# Side-chain substitutions in a minibinder against a GFA family protein

The target was a bacterial GFA family protein.

Target sequence: MAGPLPEPVRRASCGCGQIELHASGEPRRVGLCHCLDCRKLHAAPITAFAIYSRSAVLITGTEKGPLPHAVLGTFQSKPGYHRAFCTRCGSQVFGVTDGSDEIELHLGSFDETNLFTPTYEAWTVRRETWLGVQPTLTRHFERDRLDDV

Starting binder sequence: GGESISVEIESPEDPEEFYKEILKALLKLAEEAKKRDVSFNLIIKMRNGTRRIVFLTSEYLRKSREELEKLARNILRVMLALN

In silico complex, binder last:
């Protein structure tokens, strides 16, 4: 076997386990999002996400027997942003932006807890007041991280 | 889309042979990715009869030979851990 051993690989999955994600090393950044899309698509008042290089994440599925349809579904939730989900259990499993080398994983998909600490949050204009503000957050964006005014 | 191109391989017991089969399959898919922009899959038939599907994109497959070798090592590591 040639080459160095990779950094630790962390496993995430959809709810039924048919889709797995294997994330190598550390994410580029970890954040919270309060935006309406995240609320609706995750059925939760907040989502926590980890951004990885696309090349650091291996996405696999398990097929038992002769299944006629793909287990990984995709849809475009806004122009240029694609979300993937498990067609069997409905879990959101990742998001990608056209032309970007990044992939968005969701902290709730990982098998282990306490792997990541969010350091920023987006769409604070929609933050529900009962959530409060965690002291580990050092950046707060009223809307998107790159579009904050 | 619903259209995809897949290559299926067996999972040899010898990890070095397994790596070589993975890389050979990735290079075959990479040649197809130069021609088409569809979904690509590497399918690995595990010894227990299940199939593991590695979901790939044309962008992923168009990376350098060095990046594809790194991908093959990552795939091998994951597949060995699942057995």
């Amino acid at each position: 076997m040639a080459g160095p051993l990779p950094e630790p690989v962390r496993r995430a999955s959809c709810g039924c386990g048919q889709i797995e994600l294997h994330a190598s090393g550390e994410p580029r950044r970890v954040g919270l999002c309060h935006c309406l899309d995240c609320r609706k698509l995750h059925a939760a008042p907040i989502t926590a996400f980890a951004i990885y290089s696309r090349s650091a994440v291996l996405i696999t599925g398990t097929e038992k027997g002769p299944l006629p349809h793909a287990v990984l579904g995709t849809f475009q939730s806004k122009p240029g942003y694609h979300r993937a989900f498990c067609t069997r259990c409905g879990s959101q499993v990742f998001g990608v932006t056209d032309g970007s080398d990044e992939i968005e994983l969701h902290l709730g998909s990982f098998d282990e807890t306490n792997l990541f600490t969010p350091t920023y949050e987006a769409w604070t204009v929609r933050r529900e007041t009962w959530l409060g503000v965690q002291p580990t957050l050092t950046r707060h964006f009223e809307r998107d991280r790159l579009d904050d005014v | 889309g619903g259209e995809s191109i897949s290559v299926e391989i067996e999972s040899p017991e010898d990890p070095e042979e397994f790596y070589k089969e993975i890389l050979k399959a990735l290079l075959k898919l990479a040649e197809e990715a130069k021609k088409r922009d569809v979904s690509f899959n590497l399918i690995i038939k595990m010894r227990n009869g299940t199939r593991r599907i590695v979901f790939l994109t044309s962008e992923y497959l168009r990376k350098s030979r060095e990046e594809l070798e790194k991908l093959a090592r990552n795939i091998l590591r994951v597949m060995l851990a699942l057995n």

All structures and effects on binding described here were computed by a structure prediction model, and none was measured at the bench.

## Strand 3 and the neighbouring helix

The first variant was V54R+R73S+L82Y. In the starting binder, Val54 of strand 3 rested against target Leu58. On helix 3, Arg73 had no lasting contact and Leu82 grazed target Glu20. The variant was predicted to be a regression from the starting design, which remained the current lead. The binder shifted, its new Arg54 meeting target Ile59 and Leu72 and its Tyr82 hydrogen-bonding to target Glu20. Binder Arg52 lost its salt bridge to that glutamate, and the backbone pairing between the proteins was rearranged, perhaps unfavourably.

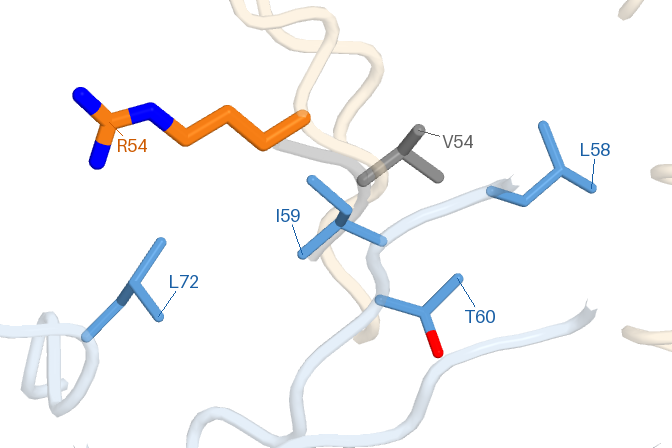
V54R beside target Leu58, Ile59 and Leu72, with the old side chain in gray, the new one in orange and target residues in blue. Only one of the repeated predictions is pictured each time, with dashes for its possible hydrogen bonds; the text follows the consensus of the predictions, so the two can differ.

R52K+F55E altered binder Arg52, which bonded to target Glu20 and Thr62, and binder Phe55, which covered target Ile59, Thr60, Gly61 and Leu72. Were the binder to take on this pair, the expected result would be a loss of binding. Lys52 kept the salt bridge, but the binder moved and Glu55 lay against target Pro68 and His69. A carboxylate probably suited the ring's largely nonpolar site poorly.

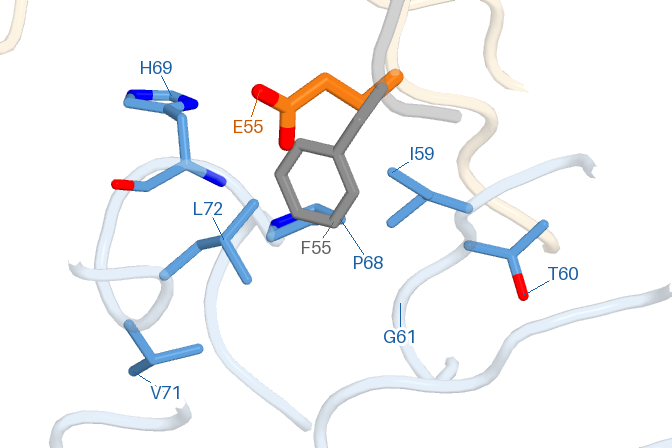
F55E with target Ile59, Pro68, His69 and Leu72.

In V54F+R73D+I75M, two of the replaced binder residues, Val54 and Ile75, had touched target Leu58, while Arg73 had no regular partner. Predicted affinity was essentially unchanged, and the current lead stayed. Phe54 and Met75 both still met target Leu58, suggesting room for other hydrophobic shapes. New contacts around target Thr60 may have been offset by those lost from binder Arg77 and Val78.

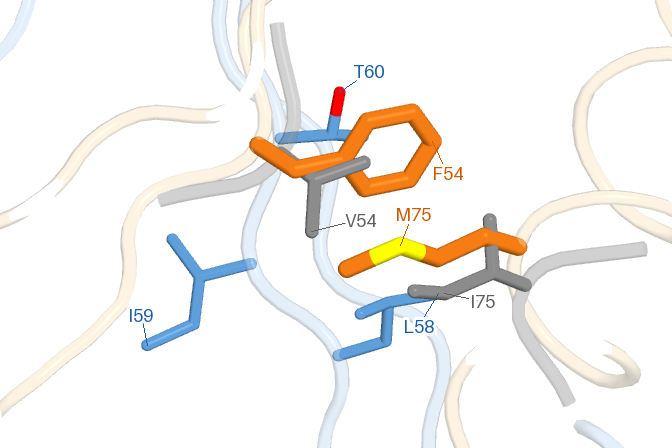
V54F+I75M with target Leu58, Ile59 and Thr60.

R51V+F55I replaced binder Arg51 and Phe55, whose backbones paired with target Glu63 and Ile59 respectively. The prediction was a large regression from the current lead. The binder could no longer be placed reliably, so no new contacts could be assigned. Valine and isoleucine both favour strands, which suggested that strand propensity alone was not enough here.

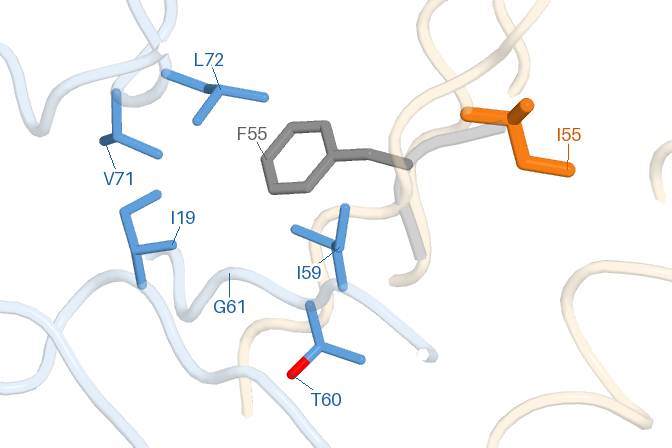
F55I laid onto the earlier design's pose, with target Ile19, Ile59, Val71 and Leu72.

R77K+M79Y lay on helix 3, where binder Arg77 hydrogen-bonded to target Ser24 and binder Met79 brushed target Thr60. With these substitutions, the binder would be expected to lose affinity. Lys77 turned to target Leu5, Val9 and the Glu7 backbone, while binder Tyr79 settled against target Thr60. Both new side chains found partners, so the contacts did not readily explain the decline.

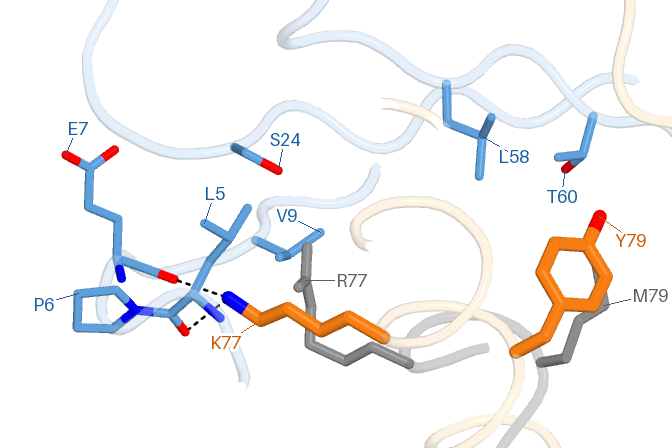
R77K+M79Y with target Leu5, Glu7, Val9, Ser24 and Thr60.

R51M+V54A+I75K changed binder Arg51, paired with target Glu63, along with binder Val54 and Ile75, both against target Leu58. Computed affinity was sharply reduced, and no dependable binding arrangement emerged. Shrinking one neighbour of the leucine and putting a charge on another plausibly spoiled the hydrophobic cluster, although losing Arg51 could also have mattered.

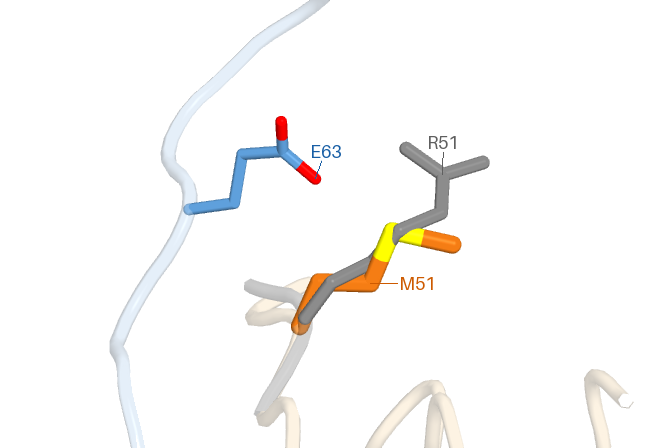
R51M laid onto the earlier design's pose, with target Glu63.

R51H+F55S+L71K also removed binder Arg51 from beside target Glu63, together with the Phe55 ring over target Ile59 and binder Leu71, which only skirted target Leu58. Against the current lead, this was a severe predicted regression. The binder's position became uncertain. Serine is too small and polar to stand in for a phenyl ring, a likely cause that could not be separated from the other substitutions.

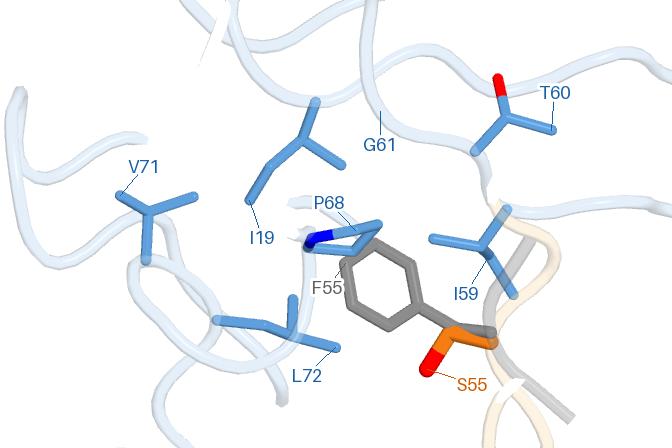
F55S with target Ile19, Ile59, Val71 and Leu72.

Before I53H+V78G, binder Ile53 lay against target Gly61 and paired with its backbone, while binder Val78 touched target His22 and Leu58. Were the binder to adopt both substitutions, the modelled result would be a heavy loss of binding. No trustworthy placement was found. Glycine offers no side chain for packing and tends to destabilise helices, so V78G may have done double harm, though His53 could have contributed.

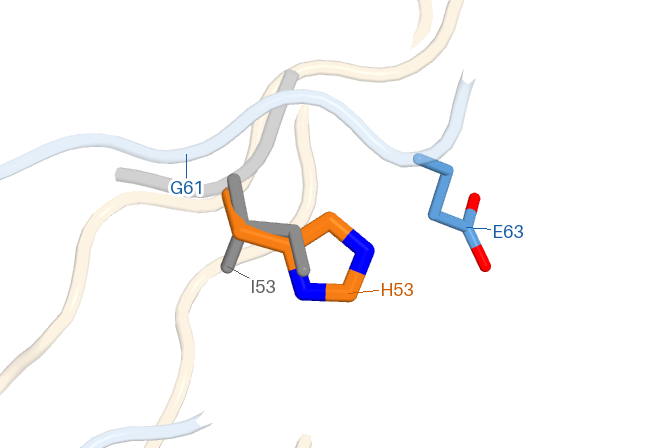
I53H with target Gly61 and Glu63.

## Helix 2 and the length of strand 3

T50E+Y60R involved binder Thr50, which had no stable contact, and Tyr60 of helix 2, which leaned on target Arg54 and Ser55 and hydrogen-bonded to their backbones. The pair was a predicted improvement and became the current lead. Binder Arg60 bonded to the backbone of target Ser55 and Val57, and binder Glu50 met target Thr62. Binder Arg51 gained a salt bridge to target Glu63, although binder Arg77 let go of target Ser24. Arginine is well suited to the exposed carbonyls at the end of a helix, such as the target's short one here, but either substitution might have supplied the gain.

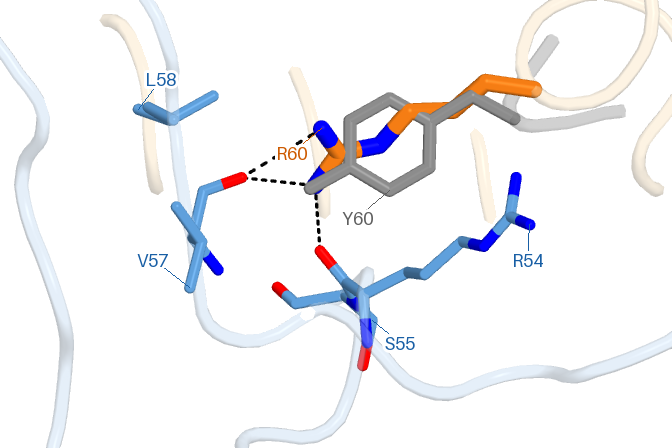
Y60R with target Arg54, Ser55, Val57 and Leu58.

On this new background came S39V+R51K+I53V. Binder Ser39 stood clear of the target, while Arg51 and Ile53 engaged target Glu63 and Gly61 respectively. Predicted affinity fell steeply. The backbone bonds survived and Val53 reached target Pro68, but binder Lys51 made no salt bridge and binder Glu50 left target Thr62. These modest changes did not account well for so large a drop.

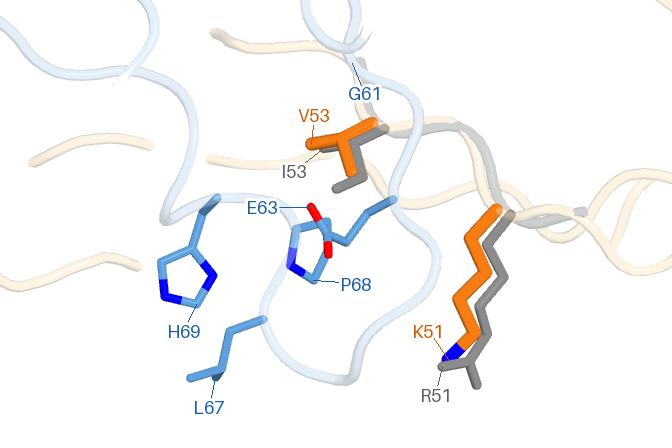
R51K+I53V with target Gly61, Glu63 and Pro68.

I53F+R60K+R73M replaced binder Ile53, paired with target Gly61; binder Arg60, bonded to target Ser55 and Val57; and the binder's unengaged Arg73. The variant was computed to be a step back from the current lead. Phe53 kept the backbone pairing, but Lys60 held only target Val57. Lysine's single amino group probably could not span the site as the broader guanidinium had, although its effect was not isolated.

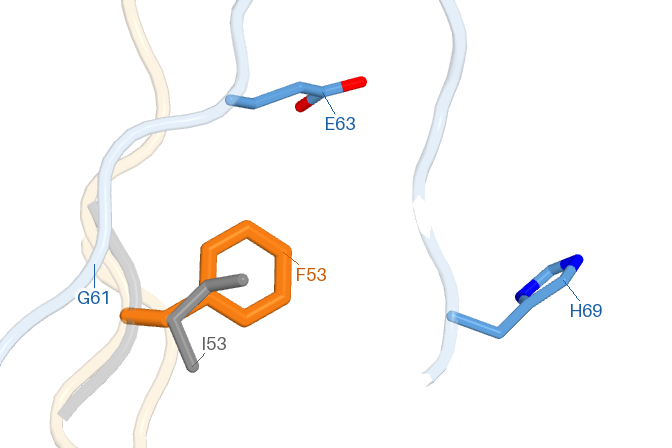
I53F with target Gly61, Glu63 and His69.

F55L+I75L placed leucines where binder Phe55 had covered target Ile59 to Gly61 and Leu72, and where binder Ile75 had met target Leu58. A binder carrying both would be expected to bind more weakly. Leu75 kept its partner, but the binder slid, and Leu55 touched target Ile59, Pro68 and His69. Hydrophobicity alone apparently did not reproduce the fit of a flat ring.

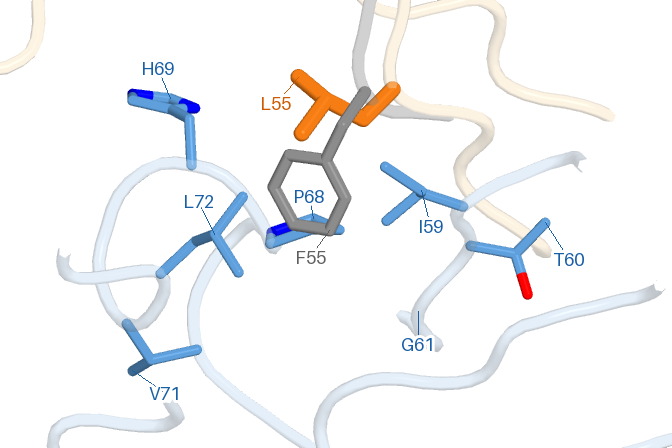
F55L with target Ile59, Pro68, His69 and Leu72.

G2K+F55Y added a hydroxyl to that same ring and replaced binder Gly2, a loop residue without a regular contact. Modelled affinity stayed about level, and the variant was not carried forward. Tyr55 still covered target Ile59, Thr60 and Leu72, while binder Lys2 scarcely reached target Thr74. Keeping the ring probably preserved the fit. Binder Arg51 lost its salt bridge at no evident cost.

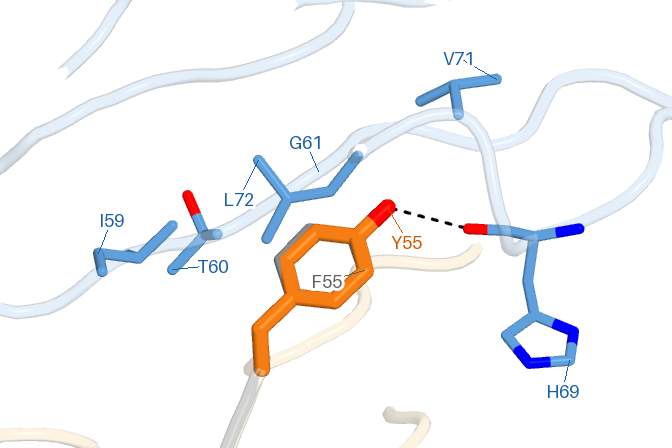
F55Y with target Ile59, Thr60, Gly61 and Leu72.

R52K+S58A changed binder Arg52, salt-bridged to target Glu20, and binder Ser58, which made no consistent contact. This was a predicted advance on the current lead, and both substitutions were kept. Lys52 exchanged the bridge for packing and a hydrogen bond at target Thr62. Binder Glu50 and Phe55 reached target Lys64 and Ile19 respectively, while binder Arg51 lost its salt bridge. The strand may have seated better, or alanine may have steadied helix 2. The result also pointed to F55E as the likelier liability in R52K+F55E.

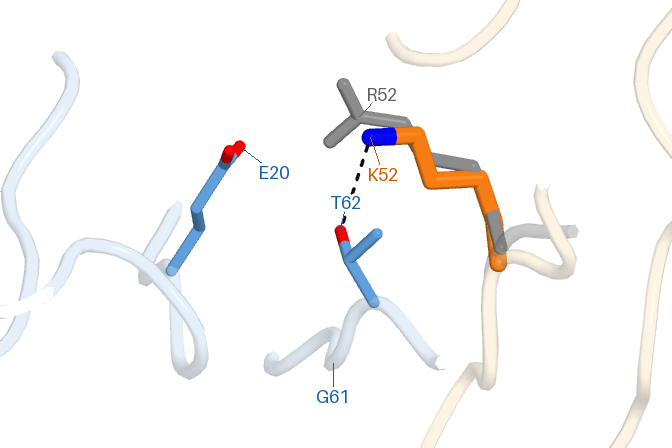
R52K with target Glu20, Gly61 and Thr62.

E50Q+I53L+F55R ran along the strand. Binder Glu50 had formed a salt bridge with target Lys64, binder Ile53 had met target Gly61, and binder Phe55 had nestled among target Ile19, Ile59, Val71 and Leu72. Were the binder to take on all three, predicted binding would be far weaker. The backbone bonds persisted, but Gln50 lost the bridge and Arg55 retained only target Ile59 and Leu72. Placing a charge on this nonpolar patch was probably costly.

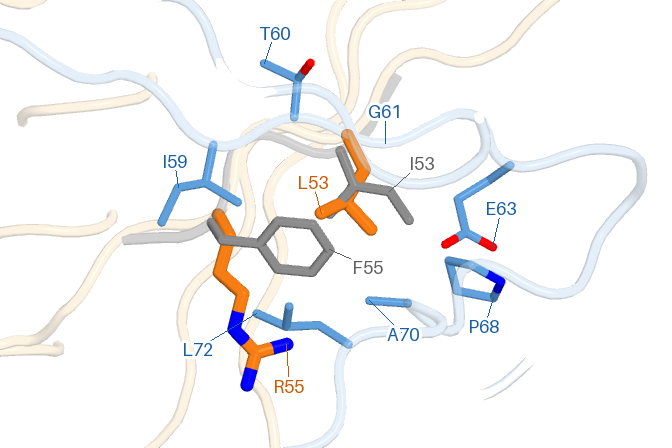
I53L+F55R with target Ile59, Gly61, Glu63 and Leu72.

## Helix 3 and the hydrophobic contacts

F55M+L82N replaced the ring on that patch and binder Leu82, at the fringe of target Glu20. Computed affinity was reduced. Binder Met55 reached only target Ile59 and Leu72, and binder Asn82 remained peripheral. A slender, flexible side chain presumably covered the surface less well than phenylalanine.

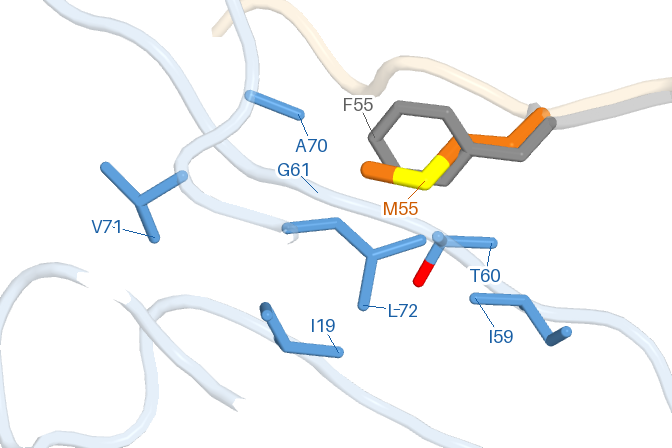
F55M with target Ile19, Ile59, Val71 and Leu72.

R73H+N74F+L82N altered binder Arg73, Asn74 and Leu82, which made only glancing contact with target Gly3, Leu58 and Glu20 respectively. The variant was predicted to improve on the current lead and replaced it. Binder Phe74 spread across target Val9, Ser24, Ala56, Val57 and Leu58, whereas binder His73 had no stable contact and Asn82 stayed marginal. Burial of more nonpolar surface by the new ring was the likeliest explanation, although N74F was never tested alone.

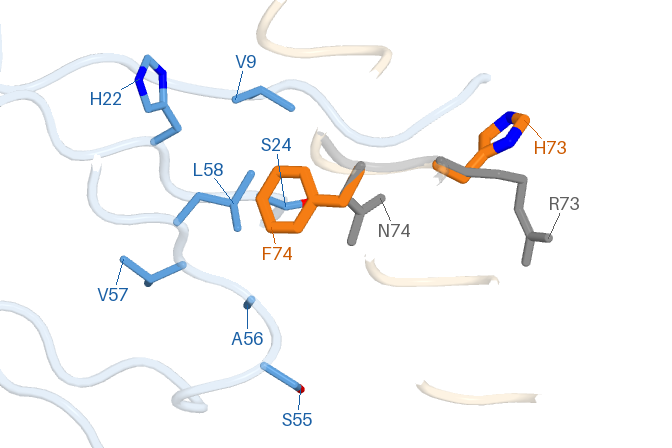
R73H+N74F with target Val9, Ser24, Ala56, Val57 and Leu58.

S39P+F55Y changed binder Ser39, still unengaged on strand 2, and Phe55, lying over target Ile59 to Gly61 and Leu72. With this pair, the binder would be expected to bind about as before, so the current lead stood. Pro39 found no partner, and Tyr55 covered target Ile19, Ile59, Thr60 and Leu72. The site again appeared to accept either ring.

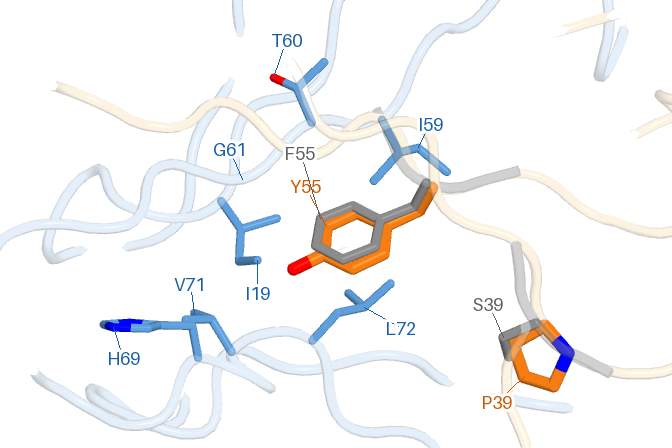
S39P+F55Y with target Ile19, Ile59, Thr60 and Leu72.

I53N+I75V replaced binder Ile53, which paired with target Gly61 and touched target Glu63, and binder Ile75, against target Leu58. Predicted affinity was much the same, and the current lead was retained. Asn53 kept the backbone bond and Val75 kept the leucine contact. Binder position 53 therefore seemed to act mainly through its backbone, without needing a hydrophobic side chain.

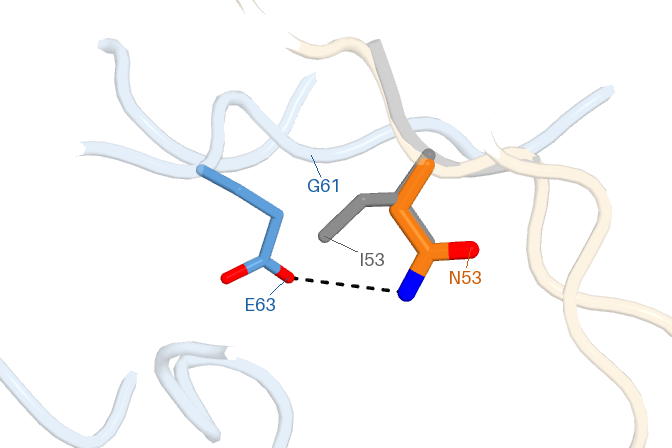
I53N with target Gly61 and Glu63.

## The interface as a whole

The best design carried T50E+R52K+S58A+Y60R+R73H+N74F+L82N. It was predicted to bind far better than the starting design, and its interface was modelled with confidence.

Final binder sequence: GGESISVEIESPEDPEEFYKEILKALLKLAEEAKKRDVSFNLIIKMRNGERKIVFLTAERLRKSREELEKLAHFILRVMLANN

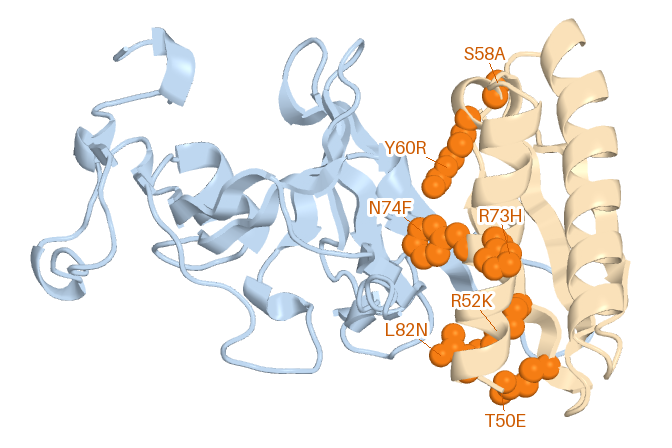
The whole final complex, with the target in pale blue, the binder in pale orange and side chains that differ from the start as orange spheres.

The predictions favoured a binder strand whose backbone at positions 51, 53 and 55 paired with target Glu63, Gly61 and Ile59. Binder position 55 called for phenylalanine or tyrosine over target Ile59 and Leu72, since every variant with an aliphatic, small or charged residue there fared worse. Binder Arg51 was best left alone: all variants replacing it fell far behind, though each carried other substitutions and its salt bridge seemed dispensable. Beside it, the favoured Glu50 and Lys52 met target Thr62, with the glutamate also bridging to target Lys64.

On helix 2, the predictions favoured binder Arg60 bonding to the backbone of target Ser55 and Val57, with the unchanged binder Glu59 opposite target Arg54. On helix 3, they favoured a hydrophobic cluster around target Leu58, built from binder Phe74, a nonpolar residue at 75 (isoleucine, methionine or valine) and Val78, with Arg77 reaching the backbone of target Glu7. Variants with a positive charge at binder position 54 or 75, or glycine at 78, were predicted to bind less well. Because substitutions always came in groups, these preferences for single positions remained inferences.